User: The target is a DUF87 domain-containing protein from the TACK group.

Target sequence: MFRASDLLGKRILLVGDVGSGKTILTLNIVNKFIELGFGSEITILDFAPISIYHSGRRVGGKLIEYSFHQNLVKRYVDVDTYPPRILGKCRDEVLMYAKINRCRCESALKDFIDNPSNILIINDVSIYYHIGDLGLIVDALKLCKTFIGNAYFNGFIEDKFSTGISINEREMTKFLMNLMDLTINLNLQSLRLI

Starting nanobody, numbered sequentially along its chain: DVQLVESGGGLVQAGGSLRLSCAASGFTFSSDYMYWGRQAPGKGREWVSGISTNGGFAYYASSVKGRFTISRDNAKNTLYLQMNNLKPEDTALYYCATRELDEETGVVNPLYWGQGTQVTVSS

Predicted starting complex, target first:
């Protein structure tokens, strides 16, 4: 158990598989920050694809799918992205989706860097770096006082065409973990806000 | 004891190059991710670059991408930063860092820092 107010001024990464609760915990933290009066300082970059069912499990999911009231934050940016490993039918299609995602997420990060706010929330930061490095995430972290992000980590989604995006995702997530004040691995534990 | 000792800093004219080194001891260097950070006078610390255990993956801040190259030599327990086309805004104390990552527990791991080496870029 922890208090959402203890996360202010810190860089926090929530990691886990689909269904680990990382998106719900992110939403709950956002709602607590709003209750504490910080809504006008919050920018949310929602990189998650719209949820779909894959192998009987829900994959992806934007905050707005969970009854999130976006009018209570300074800015909510819904980035239109794809789950490349699920939708791609060959190596080239998987890489095409990952490249589209990189470009669109990069645009959202550039917009944040041009007009930052004190609290940055990213729902599924790993969508950005299926290919490439951490890129503009590092620059964005410099411009906010509080960061809450979540990332897919050690999950079941297979890289069945050997594209290399799963390895890159894991390596970049590990880089990002080392830049955080706190990393919470939801594959190993359940956490609740007070 | 984890020890990280940086060297290779100095005064250089804009457009010049420097190569920083970080000698590591007291841990299994080849098993840890390594990072360069910097702190300019009157500013907060910022991360510059990071490199994976075998050197196969790296990242760079956008302000240095294309100009700086991170590398490591695991046989010598040494981390490097090649800095080319230096600009006055690159003036900072440069330090290497590592963190004992325990991704399995979710507990915040200690961060280890070197003392830093000064880089000063004159216009």
């Amino acid at each position: 158990m922890f208090r959402a107010s203890d996360l202010l001024g810190k860089r926090i990464l929530l990691v886990g598989d689909v269904g680990s609760g990382k998106t719900i915990l992110t939403l709950n933290i956002v709602n607590k920050f709003i209750e504490l009066g910080f809504g006008s300082e919050i920018t949310i970059l929602d990189f998650a694809p719209i949820s779909i069912y894959h192998s009987g499990r829900r994959v992806g999911g934007k905050l707005i799918e969970y009854s999130f009231h976006q009018n209570l934050v300074k800015r909510y940016v819904d980035v239109d992205t794809y789950p490349p490993r699920i939708l791609g039918k060959c190596r080239d299609e998987v890489l095409m989706y990952a490249k589209i995602n990189r470009c669109r997420c990069e645009s959202a990060l550039k917009d944040f860097i041009d007009n930052p706010s004190n609290i940055l929330i990213i729902n599924d930061v790993s969508i950005y770096y299926h290919i490439g490095d951490l890129g503009l995430i590092v620059d964005a972290l410099k411009l906010c006082k509080t960061f809450i992000g979540n990332a897919y980590f050690n999950g079941f989604i297979e890289d069945k065409f050997s594209t290399g995006i799963s390895i890159n995702e894991r390596e970049m997530t590990k880089f990002l973990m080392n830049l955080m004040d706190l990393t919470i691995n939801l594959n190993l534990q359940s956490l609740r806000l007070i | 004891d984890v020890q990280l000792v940086e060297s290779g800093g100095g005064l250089v004219q804009a457009g010049g190059s420097l190569r920083l080194s970080c000698a590591a001891s007291g841990f299994t260097f080849s098993s840890d991710y390594m990072y360069w950070g910097r702190q300019a006078p009157g500013k907060g610390r910022e991360w510059v670059s990071g490199i994976s255990t075998n050197g196969g993956f790296a990242y760079y801040a956008s302000s240095v991408k294309g100009r700086f190259t991170i590398s490591r030599d695991n046989a010598k327990n040494t981390l490097y930063l090649q800095m080319n086309n230096l600009k006055p805004e690159d003036t900072a104390l440069y330090y290497c860092a590592t963190r004992e990552l325990d991704e399995e527990t979710g507990v915040v791991n200690p961060l280890y820092w070197g003392q830093g080496t000064q880089v000063t870029v004159s216009s």

Model: Every structure and binding effect discussed here is predicted by computation, not measured in a laboratory.

User: What happens on mutating the binder's serine 52 to tryptophan?

Model: Ser52, in the CDR2 loop, only grazes the target's Glu171 and Phe175. This mutant shows a large predicted loss against the starting design, which remains the running best. It cannot be placed on the target with confidence, perhaps because the bulky indole ring has no room.

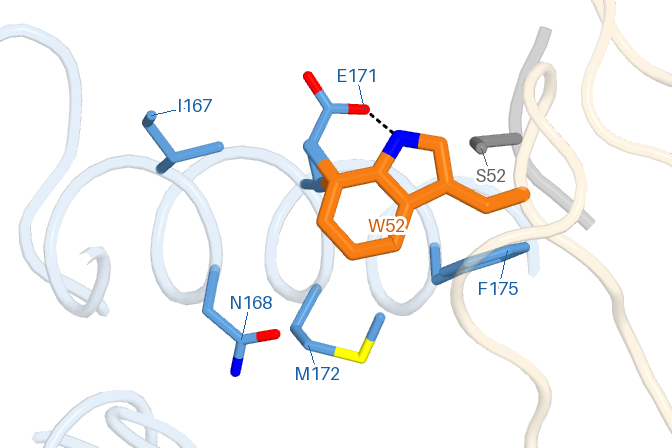
Serine 52 to tryptophan, with the old side chain gray, the new one orange, and target residues including Glu171 and Phe175 blue. These views use one predicted model apiece and draw its polar contacts as dashes; the text goes by what most predictions agree on, which may be fewer bonds.

User: What about phenylalanine 57 to proline?

Model: Phe57, also in CDR2, lies against the target's Ile167, Asn168, Glu171, Met172 and Phe175. The result is a large predicted loss. No reliable complex emerges, plausibly because proline removes a broad contact with this helix and also constrains the binder's backbone.

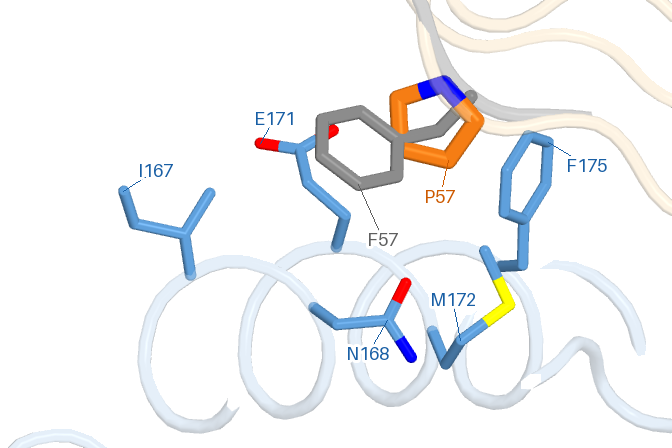
Phenylalanine 57 to proline, with the target's Ile167, Met172 and Phe175.

User: And glutamate 103 to isoleucine?

Model: Glu103 in CDR3 forms salt bridges with the target's Arg170 and Lys174 and rests against that lysine, while its backbone hydrogen-bonds to target Asn185. The mutation brings a predicted loss. Isoleucine touches the target's Phe153 and Lys174, but nonpolar contact apparently cannot replace the charge pairing and the hydrogen bond.

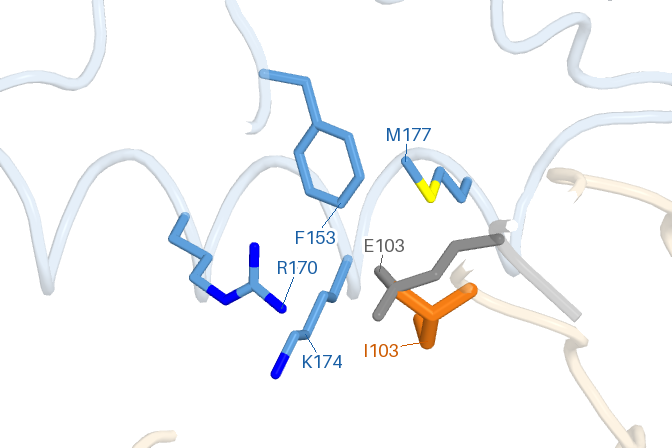
Glutamate 103 to isoleucine, with the target's Phe153, Arg170 and Lys174.

User: How does phenylalanine 57 to lysine fare?

Model: Replacing the ring that covers the target helix from Ile167 to Phe175 gives a large predicted loss here. The binding arrangement becomes uncertain. A flexible, charged chain is probably a poor match for this partly nonpolar surface, even with target Glu171 nearby.

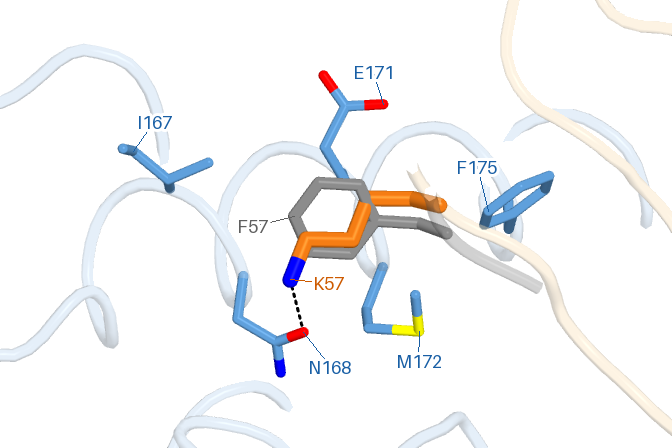
Phenylalanine 57 to lysine, with the target's Glu171, Met172 and Phe175.

User: What does arginine 99 to leucine do?

Model: Arg99 in CDR3 hydrogen-bonds to the backbone of the target's Asn178 and Met180, and leans on that asparagine. A large loss is predicted, with no dependable placement of the binder. Leucine's side chain is shorter and cannot donate hydrogen bonds, so the mutation likely removes an anchor.

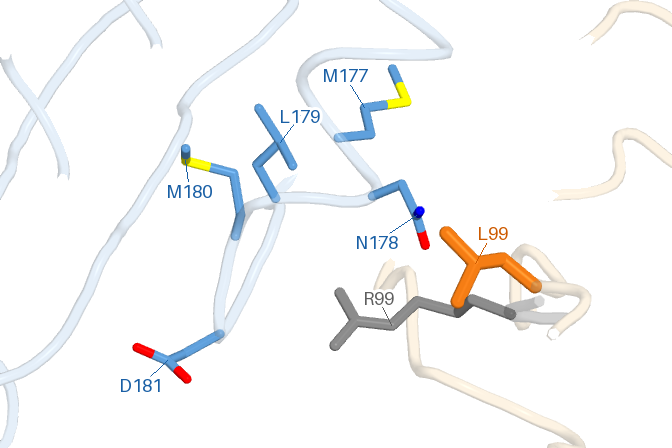
Arginine 99 to leucine, with the target's Asn178 and Met180.

User: Suppose the mutation is phenylalanine 57 to methionine?

Model: The original ring reaches the target's nonpolar Ile167, Met172 and Phe175 as well as Asn168 and Glu171. This mutant comes out as a predicted loss. Methionine keeps only the Asn168 and Glu171 contacts. Elsewhere, binder Tyr59 leaves target Asp133, and binder Arg99 loses its bond to the backbone of target Asn178. A thin hydrophobic chain seems only a partial substitute for a flat ring.

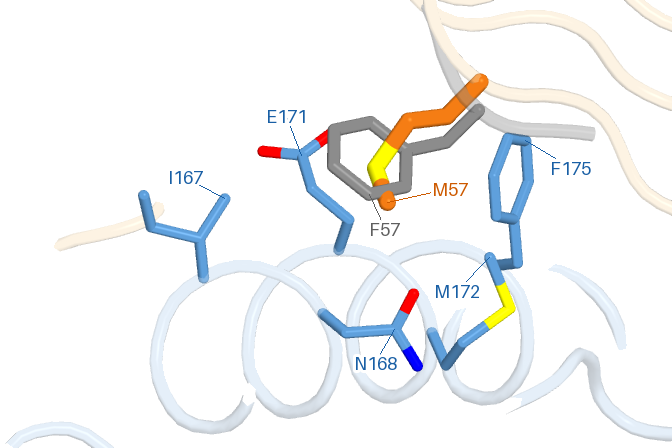
Phenylalanine 57 to methionine, with the target's Asn168, Glu171 and Met172.

User: How about serine 52 to aspartate?

Model: Ser52 sits just within reach of the target's Glu171 and Phe175. Aspartate produces a predicted loss. It puts a negative charge beside that glutamate, so repulsion is the likely cause.

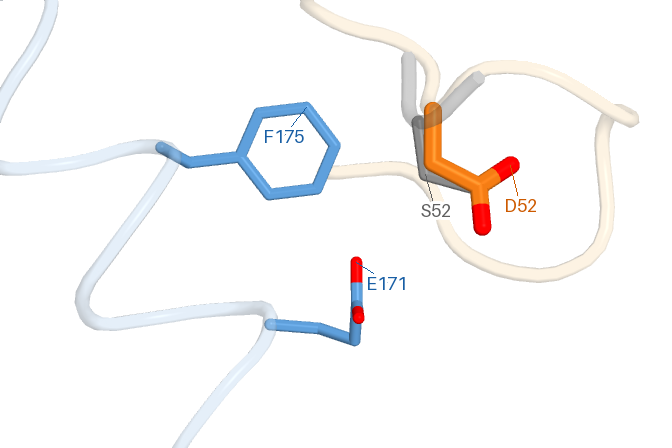
Serine 52 to aspartate, with the target's Glu171 and Phe175.

User: And phenylalanine 57 to isoleucine?

Model: Phe57 spans the target helix around Glu171 and Met172, and the predicted loss with isoleucine is large. The new side chain touches only target Glu171, and binder Tyr59 loses contact with target Leu179. Hydrophobicity alone appears insufficient, since a short, branched side chain cannot cover the same surface.

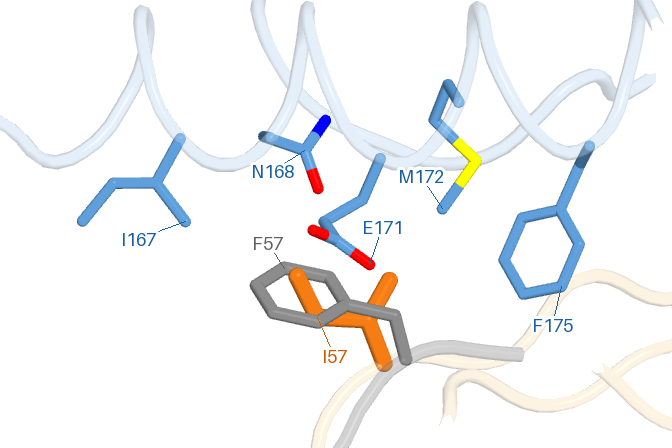
Phenylalanine 57 to isoleucine, with the target's Ile167, Glu171 and Phe175.

User: What comes of serine 52 to asparagine?

Model: Serine makes only glancing contact with the target's Glu171 and Phe175. Asparagine gives a predicted gain, and this mutant becomes the running best. Asn52 hydrogen-bonds to target Glu171. Its amide probably succeeds by reaching farther than serine and offering a donor, without aspartate's charge or tryptophan's bulk.

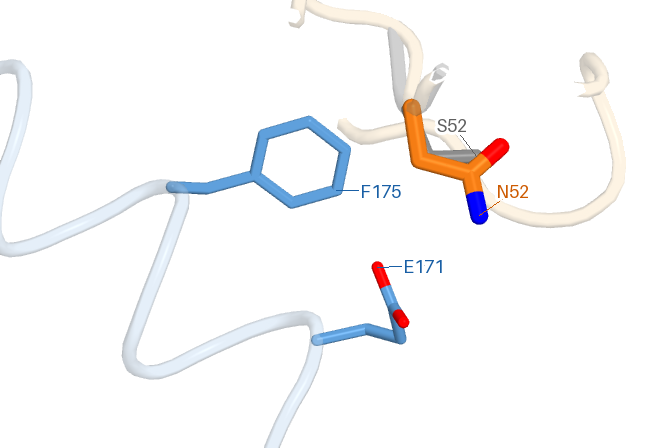
Serine 52 to asparagine, with the target's Glu171 and Phe175.

User: What about isoleucine 51 to phenylalanine?

Model: Ile51 in CDR2 just brushes the target's Phe175. Against the running best, this is a large predicted loss. With no trustworthy complex, there are no contacts to explain it, though the larger ring might disturb the binder's own packing beneath the loop.

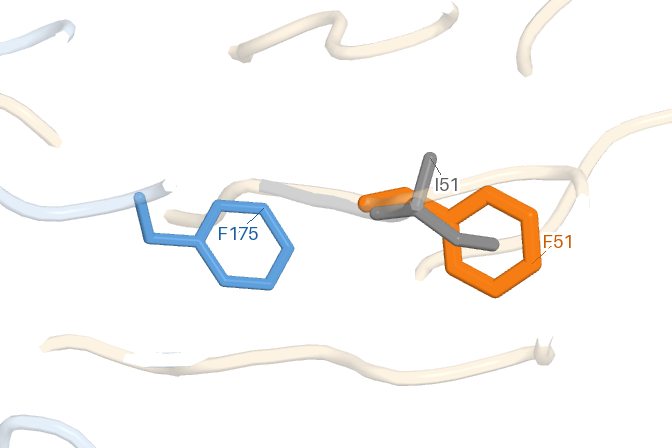
Isoleucine 51 to phenylalanine, with the target's Phe175.

User: How does asparagine 109 to glycine turn out?

Model: Asn109 in CDR3 has no lasting contact with the target. The mutation yields a predicted gain, so Gly109 joins Asn52 in the running best. Glycine makes no steady contact either, while binder Tyr59 loses target Leu179, and binder Glu103 loses its contact with target Phe153 and its backbone bond to target Asn185. These changes do not explain the gain, although glycine may let the loop bend more comfortably.

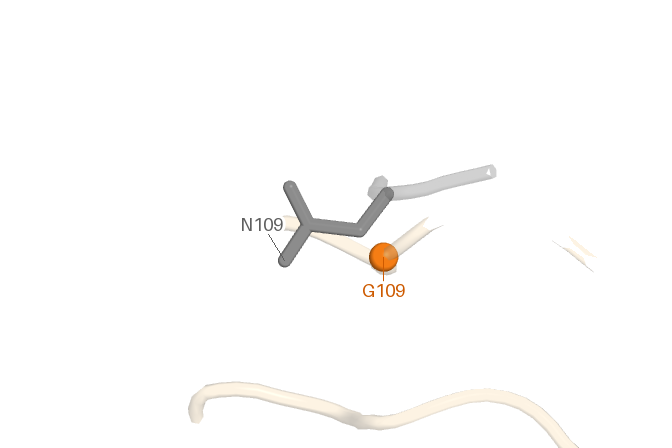
Asparagine 109 to glycine, with no target residue near enough to draw.

User: And glycine 50 to tyrosine?

Model: Gly50 in CDR2 makes marginal contact with the target's Phe175. Tyrosine causes a large predicted loss and leaves the binder's position unresolved. The absence of a side chain here may be what leaves room for that target ring.

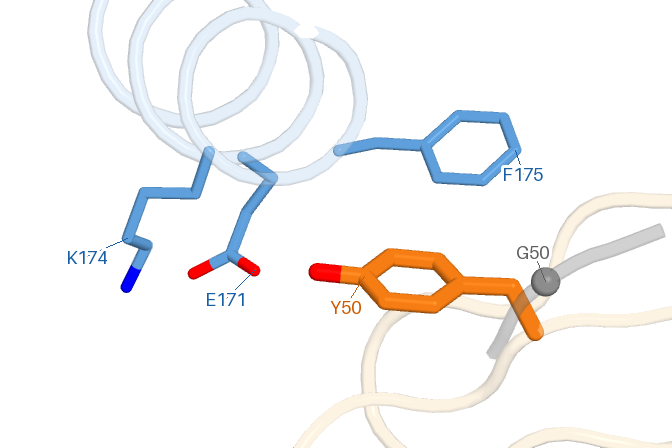
Glycine 50 to tyrosine, with the target's Glu171, Lys174 and Phe175.

User: What is the effect of leucine 111 to tryptophan?

Model: Leu111 in CDR3 does not consistently reach the target. A gain is predicted, and Trp111 is carried into the running best alongside Asn52 and Gly109. The new ring only skims target Asn178, which hardly explains the result. It might instead help support the loop.

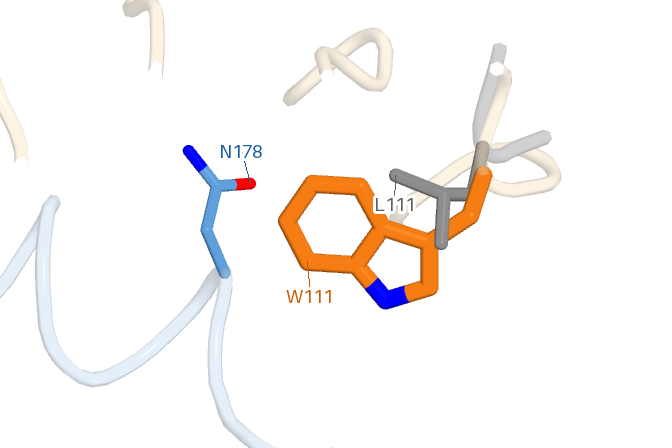
Leucine 111 to tryptophan, with the target's Asn178.

User: How about valine 108 to phenylalanine?

Model: Val108 in CDR3 lightly touches the target's Met177 and Asn178. This mutant suffers a large predicted loss. The ring presses against the target's Met177, Asn178, Leu182 and Thr183, and binder Tyr59 regains target Leu179. However, binder Arg99 loses its bond to the backbone of target Asn178, and binder Leu101 leaves target Lys174. The added bulk seems to displace interactions worth more than those it creates.

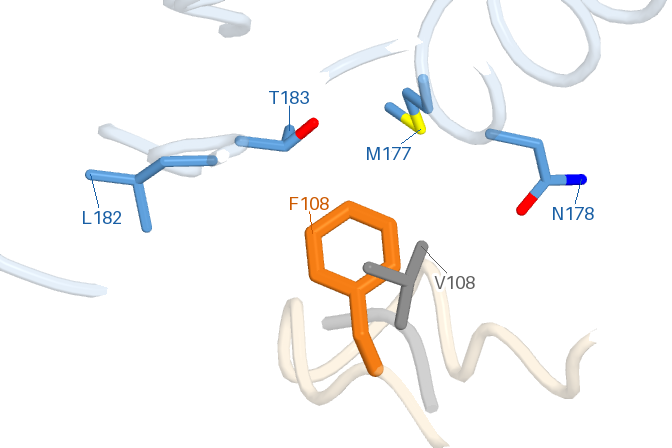
Valine 108 to phenylalanine, with the target's Met177, Asn178, Leu182 and Thr183.

User: What does glutamate 100 to aspartate do?

Model: Glu100 in CDR3 scarcely reaches the target's Asn178. Predicted binding is essentially unchanged, so the running best keeps glutamate. Aspartate makes the same faint contact, suggesting that the length of this acidic side chain matters little.

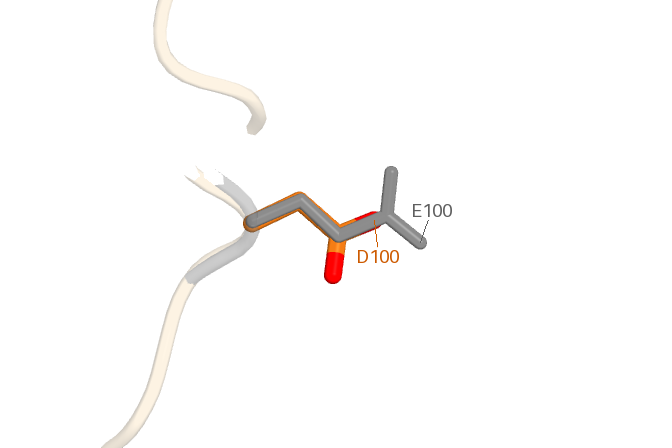
Glutamate 100 to aspartate, with no target residue close enough to show.

User: And tyrosine 35 to histidine?

Model: Tyr35 in CDR1 sits against the target's Phe175 and Asn178 and hydrogen-bonds to the latter. The outcome is a predicted loss. Histidine keeps the hydrogen bond and the Phe175 contact but no longer nestles against Asn178. Binder Tyr33 trades a hydrogen bond to target Lys174 for contact with Asn178, binder Trp47 shifts from target Leu179 to Val138, and binder Tyr60 loses its backbone bond to target Asp133. The smaller ring probably fills the site less well, letting its neighbors shift.

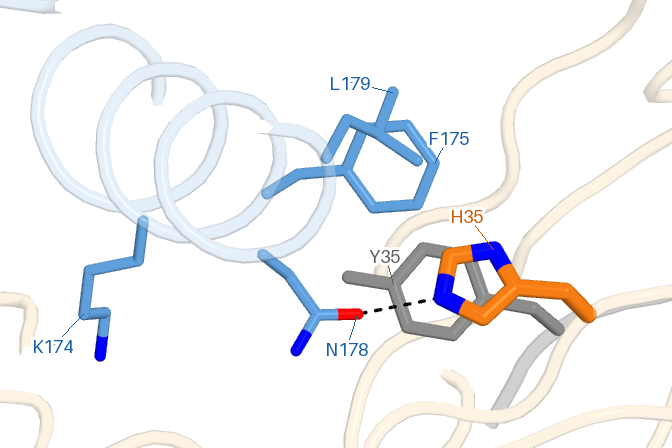
Tyrosine 35 to histidine, with the target's Lys174, Phe175, Asn178 and Leu179.

User: Which design ranks highest overall?

Model: It combines serine 52 to asparagine, asparagine 109 to glycine and leucine 111 to tryptophan. Together they give a large predicted gain over the start, with a confidently modelled interface.

Its sequence is: DVQLVESGGGLVQAGGSLRLSCAASGFTFSSDYMYWGRQAPGKGREWVSGINTNGGFAYYASSVKGRFTISRDNAKNTLYLQMNNLKPEDTALYYCATRELDEETGVVGPWYWGQGTQVTVSS

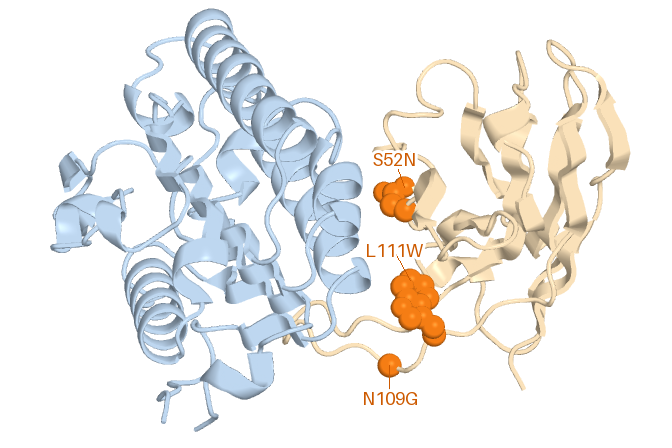
The whole final complex, with the target pale blue, the binder pale orange, and side chains that differ from the start as orange spheres.

User: What does this target want from a binder?

Model: The predictions favor aromatic side chains over the target's helical surface from Ile167 to Leu179, supplied by the binder's Tyr33, Tyr35, Trp47, Phe57 and Tyr59. Phenylalanine beats every replacement tried at position 57, and tyrosine beats histidine at 35. The case for the other rings rests on modelled contacts alone, as does that for binder Leu101 on the same surface.

Around this core, they favor matched polar partners: a neutral donor at binder position 52 for target Glu171, arginine at 99 for the target backbone at Asn178 and Met180, and an acid at 103 for target Lys174. The binder's framework adds untested links, from Glu46, Ser62 and Lys65 to the target's Lys142, Asp139 and Asp133, respectively. Glycine at 109 and tryptophan at 111 are also preferred in CDR3, despite little or no direct contact.

The predictions disfavor a negative charge at binder position 52, nonpolar replacements at 99 and 103, and bulky rings at 50, 51, 52 and 108, even where a ring touches more of the target.